User: The target is a bacterial DUF2249 domain-containing protein.

Target sequence: MSQAVTNDLDVRLLAPRDKHATIFARLLELTPGDALRIFNDHDPKPLQYQLQAEHAGEFSWEPEQQGPEEWIIRIRRVISAA

Starting nanobody, numbered sequentially along the chain: QVQLVESGGGLVQAGDSLRLSCAASGLTDNNYIFGWFRQAPGREREFVASISWKYGITYGTDSVKGRFAISRDNAKNTMYLQMNSLKPEDTAVYYCAARRVTSDSDEYQYWGQGTQVTVSS

A model of the two together, with the target as the first chain:
Amino acid sequence: MSQAVTNDLDVRLLAPRDKHATIFARLLELTPGDALRIFNDHDPKPLQYQLQAEHAGEFSWEPEQQGPEEWIIRIRRVISAA
Amino acid sequence: QVQLVESGGGLVQAGDSLRLSCAASGLTDNNYIFGWFRQAPGREREFVASISWKYGITYGTDSVKGRFAISRDNAKNTMYLQMNSLKPEDTAVYYCAARRVTSDSDEYQYWGQGTQVTVSS
């Protein structure tokens, strides 16, 4: 079984206005099976809702830590079945 | 309190490399974000690169991508900026800065006094 690659992005390093655009660009660049792991200072609900609305079934939302001071979420690009 | 001291600036020629250091003291834990900023005469201070102190995850602006690398050594409480392929437009005072991760503001709270980098053609 091949190893999935996880790429790390600490969104606290970014200017607030660039956060969503950067995250989405990185997600859409993922190879199916790979993940982006984001580190954030709050629960990224707006991102989660937007993925559900605009990319349903394309990504899995895999929390690794859920606060209270730090949220770590692994967002995996789903491997599409034919 | 957190104090930051930059070093490693100087006069170099275009194409040269230079490594800046930012020695930090007074850190209470690893929950900081560190960054490098620069300001050329008559221009606004601009972001260059940042690093999460706890995780070592980095981010850098497009204008220096591929040429500058931010890193840190937690044992020495020191952040670095490796600058390669320097250009005259990189001439500026370079500042290291830090903020706590749990701050209500995303503004950097602690600043060094700056180190001058001058790149001649």

Reply: All the structures and binding effects discussed here are computed predictions, and none has been measured.

User: What does T58L do in the first trial?

Reply: Predicted binding is weaker. The nanobody's T58, in CDR2, only grazes the target's L13, and with leucine there the model finds no reliable binding pose. So slight a contact does not explain the loss. The starting design remains the baseline.

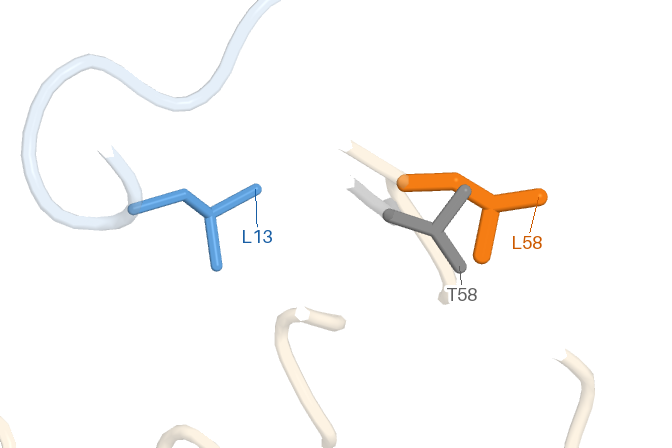
T58L beside the target's L13, with the old side chain gray, the new one orange and the target's residues blue. Here and below, any dashes link polar atoms that lie close in one sampled model; the text follows the consensus of the predictions, so the two can differ.

User: What about Y55R/V101S?

Reply: The pair is predicted to be neutral, so neither substitution is kept. In CDR2, Y55 rests against the target's F39 and E70 and hydrogen-bonds to E70. Arginine keeps the F39 contact and forms a salt bridge with E70, but the nanobody's K54 loses its own bridge to that residue, so one ion pair replaces another.

In CDR3, position 101 trades packing against the target's R12 for a backbone hydrogen bond to it. The nanobody's I57 also picks up a contact with the target's L13.

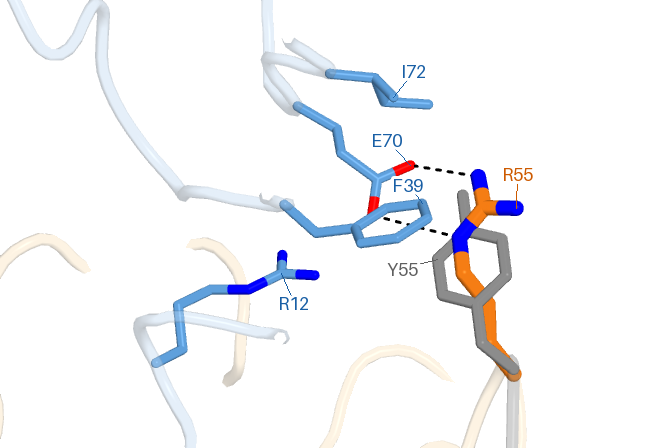
Y55R, with the target's R12, F39, E70 and I72.

User: How does I57L/R99L fare?

Reply: This variant is far less likely to bind, by the model, and has no dependable pose. In the baseline, I57 of CDR2 lies against the target's strand residues D8, L9, D10 and F39, while R99 of CDR3 hydrogen-bonds to the backbone of the target's R12. Leucine changes the branching at 57 and removes the side-chain donor at 99. Either could be responsible.

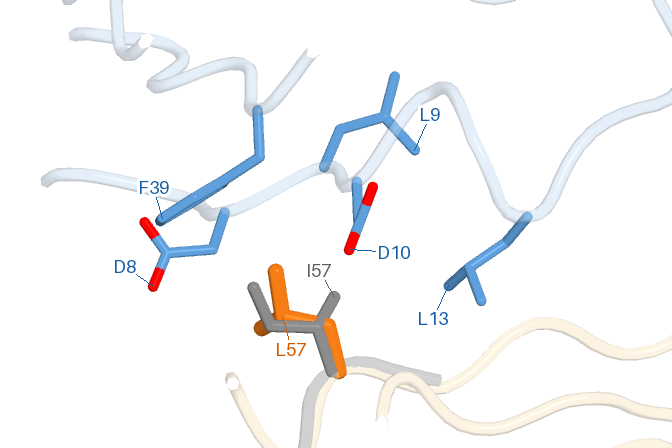
I57L laid onto the baseline's pose, with the target's D8, L9, D10, L13 and F39.

User: And R99E by itself?

Reply: It is predicted to be strongly deleterious, and the model can no longer place the nanobody with confidence. Glutamate reverses the charge beside the target's positive R12 and cannot donate a hydrogen bond to its backbone. That suggests the original bond matters more than offering R12 an opposite charge.

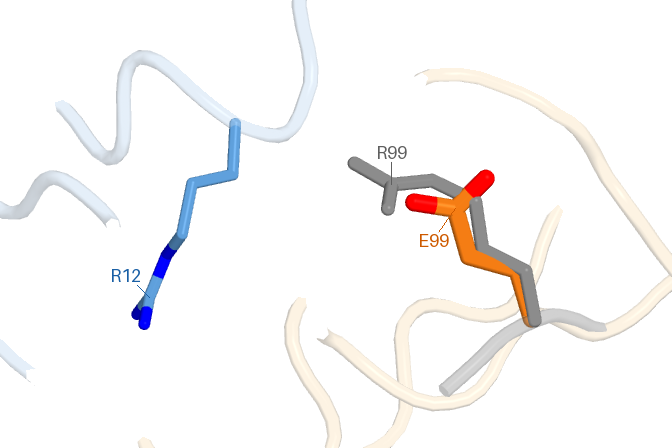
R99E laid onto the baseline's pose, with the target's R12.

User: What happens with I33Y, in CDR1?

Reply: Predicted binding is much weaker, with no convincing pose. The nanobody's I33 nestles against R12 and L13 on a target helix. A compact aliphatic group suits leucine and the nonpolar stem of arginine, whereas tyrosine's long, rigid ring probably lacks room.

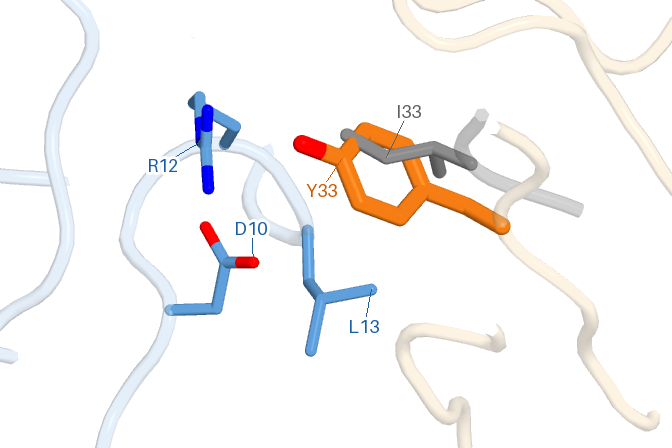
I33Y, with the target's D10, R12 and L13.

User: What does the model make of R99W?

Reply: It rates binding as far less likely and settles on no pose. Tryptophan has a hydrogen-bond donor, but it is fixed in a bulky, uncharged ring. It presumably cannot reach the backbone of the target's R12 as the flexible arginine does.

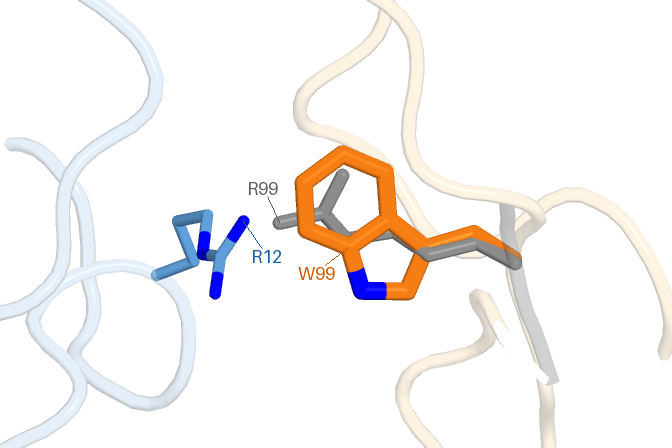
R99W beside the target's R12.

User: How about I57T?

Reply: The substitution is predicted to be highly deleterious, leaving the pose uncertain. Threonine keeps isoleucine's branching but is shorter and more polar, so it probably covers less of the target's D8, L9, D10 and F39. Despite the two aspartates, this patch seems to favor a nonpolar partner.

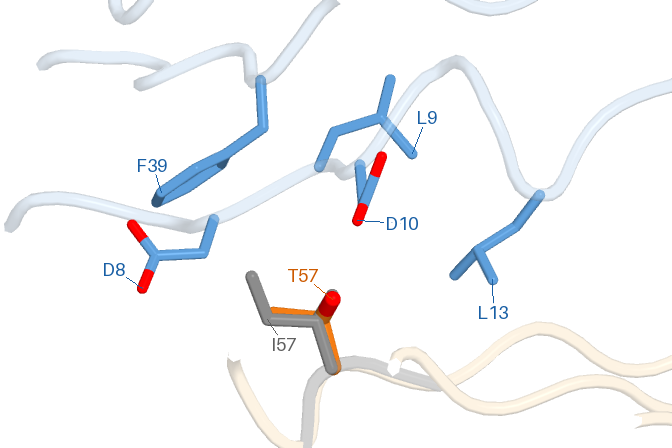
I57T laid onto the baseline's pose, with the target's D8, L9, D10, L13 and F39.

User: What does V101S do on its own?

Reply: Predicted binding is stronger, and this variant becomes the baseline. Valine simply leans on the target's R12. Serine keeps that contact and adds a hydrogen bond through the nanobody's backbone, perhaps because the smaller side chain lets CDR3 settle closer. In hindsight, Y55R may have cancelled this benefit in the earlier pair.

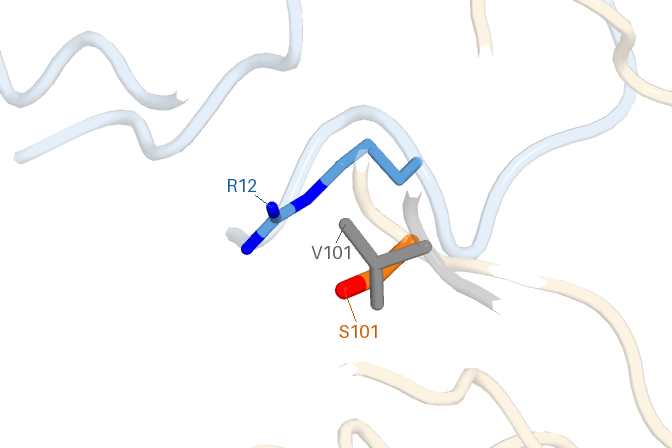
V101S beside the target's R12.

User: With that in place, what about T58Y?

Reply: Binding becomes less likely, by the model, so T58 stays. Tyrosine only brushes the target's L13, just as threonine does. Elsewhere, the nanobody's D106 is no longer close to the like-charged D41 of the target, which should help if anything. The contacts leave this result unexplained, though both larger residues tried at 58 fare worse.

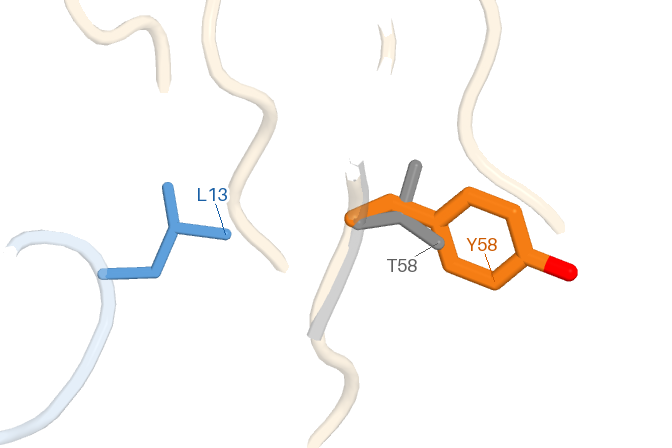
T58Y beside the target's L13.

User: What is the effect of S50R?

Reply: Predicted binding is far weaker, and no trustworthy pose emerges. The nanobody's S50, in CDR2, sits against the target's L13 and hydrogen-bonds to its backbone. Serine can make that bond at close quarters, while a long, charged arginine probably crowds the two surfaces apart.

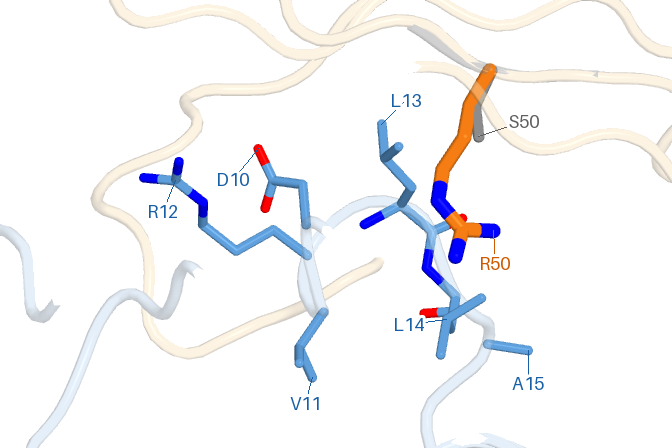
S50R laid onto the baseline's pose, with the target's D10, V11, R12, L13, L14 and A15.

User: And S101V/D104S, both in CDR3?

Reply: Together they are predicted to be deleterious, so the baseline stands. Valine at 101 still touches the target's R12 but loses the backbone hydrogen bond. At 104, aspartate's faint contact with the target's D41 gives way to a serine with no consistent partner. Undoing V101S plausibly accounts for the drop, although D104S is not tested separately.

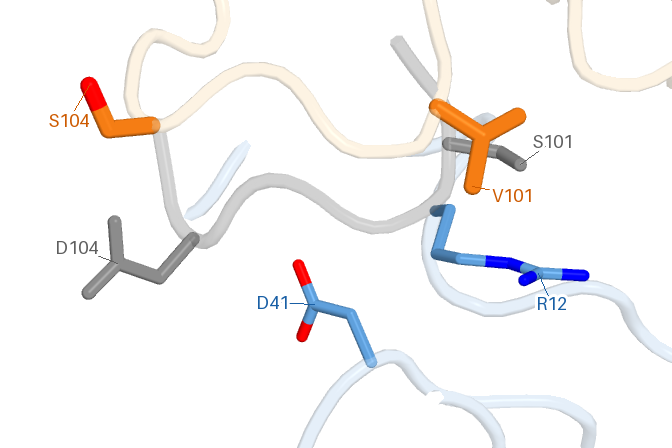
S101V and D104S, with the target's R12 and D41.

User: How does Y59E/D104G turn out?

Reply: The model makes this variant more likely to bind, and both substitutions enter the baseline. In CDR2, Y59 lies against the target's L13 and L14. Glutamate retains those contacts, reaches L9 as well, and forms a salt bridge with the target's helical R26.

Glycine at 104 still only skims the target's D41, but it removes a negative charge near that aspartate, and the nanobody's D106 is no longer close to D41 either. One like-charge pairing does appear, between the nanobody's K65 and the target's R26. The gain could come from either substitution or both.

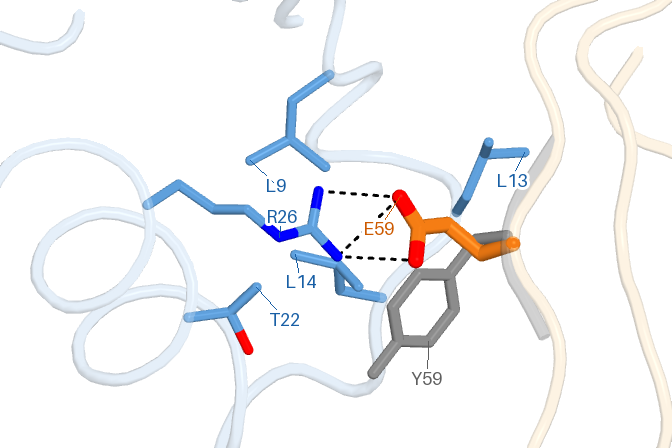
Y59E, with the target's L9, L13, L14, T22 and R26.

User: What if E59F follows?

Reply: Predicted binding is about the same, and E59 is retained. Phenylalanine keeps the contacts with the target's L13 and L14 but gives up L9 and the R26 salt bridge. The nanobody's K65 also ceases to sit near R26. Nonpolar packing and less repulsion may offset the losses. The salt bridge therefore looks dispensable, which cautions against crediting it with the previous gain.

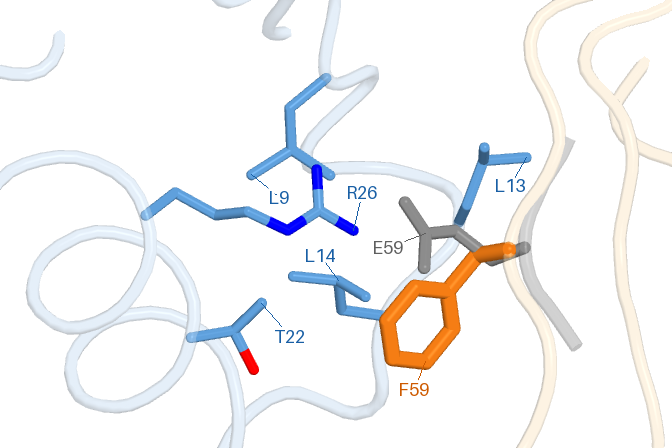
E59F, with the target's L9, L13, L14, T22 and R26.

User: What does R99K do?

Reply: It is predicted to be beneficial and joins the baseline. Lysine makes the same hydrogen bond to the backbone of the target's R12 as arginine. Both are flexible, positive donors, unlike the other residues tried here. The unfavorable pairing of the nanobody's K65 with the target's R26 also disappears. Lysine's smaller tip may fit better, but the contacts do not clearly account for its advantage.

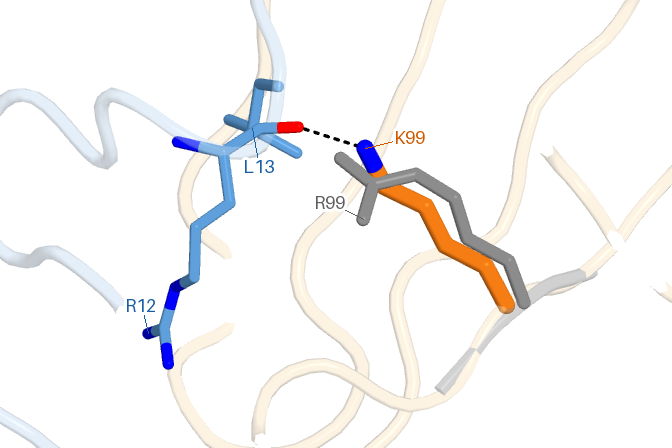
R99K, with the target's R12 and L13.

User: What about S52R, in CDR2?

Reply: Binding is much less likely, by the model, which finds no credible pose. The nanobody's S52 sits against the target's D10. Arginine could in principle pair with that aspartate, but a space that suits serine is probably too tight for it.

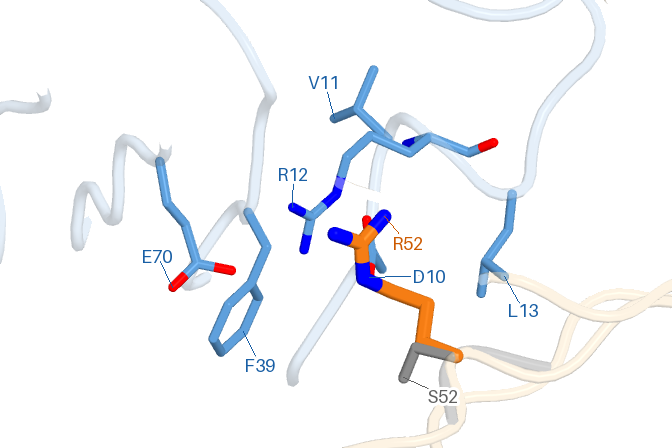
S52R laid onto the baseline's pose, with the target's D10, V11, R12, L13, F39 and E70.

User: And S50L/D106W?

Reply: Predicted binding is weaker, so the baseline is unchanged. Leucine at 50 still touches the target's L13 but cannot hydrogen-bond to its backbone. In the baseline, D106 of CDR3 contacts the target's P16 and forms a salt bridge with its K19. Tryptophan spreads over the target's L13, L14, A15 and P16 but forfeits that bridge.

The nanobody's G104 gains a backbone hydrogen bond to the target's D41, while its I57 loses contact with L13. The broader packing apparently fails to repay these losses, though the blame cannot be assigned to either substitution alone.

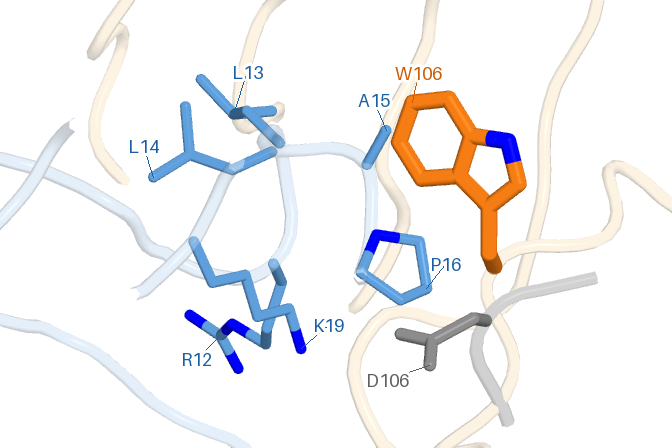
D106W, with the target's R12, L13, L14, A15, P16 and K19.

User: Which design is best overall?

Reply: The one carrying Y59E/R99K/V101S/D104G. Its predicted binding is much stronger than the starting design's, and the model is confident in its interface.

Its sequence is: QVQLVESGGGLVQAGDSLRLSCAASGLTDNNYIFGWFRQAPGREREFVASISWKYGITEGTDSVKGRFAISRDNAKNTMYLQMNSLKPEDTAVYYCAAKRSTSGSDEYQYWGQGTQVTVSS

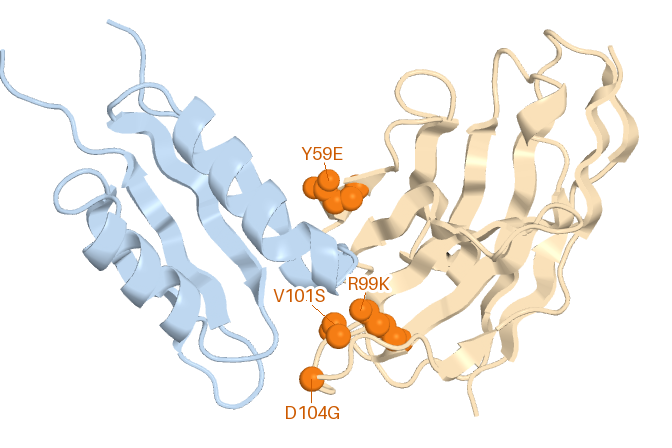
The final complex, with the target pale blue, the nanobody pale orange and the side chains that differ from the start as orange spheres.

User: What does this target want from a binder?

Reply: The predictions favor a close fit around the target's R12 and L13, with hydrogen bonds to their backbone. On the nanobody, that means a flexible, positive donor at 99, preferably lysine, and serine at 50. Serine at 101 allows a further bond to R12, and isoleucine at 33 packs against both target residues.

Along the target's strands, the model favors the nanobody's nonpolar I57 over D8, D10 and F39, with a small S52 beside D10. Position 59 covers the target's L13 and L14 and accepts glutamate or phenylalanine about equally.

The best design also pairs its K54 and Y55 with the target's E70, rests T102 on the target's E69, and bridges D106 to the target's K19. It has no acid at 104, near the target's D41. The individual worth of these features is not established.

The predictions argue against tyrosine at 33, arginine at 50 or 52, threonine at 57, larger residues at 58, and acidic or bulky aromatic residues at 99. Extra bulk or a tempting opposite charge appears to be a poor trade for snug packing and backbone hydrogen bonds.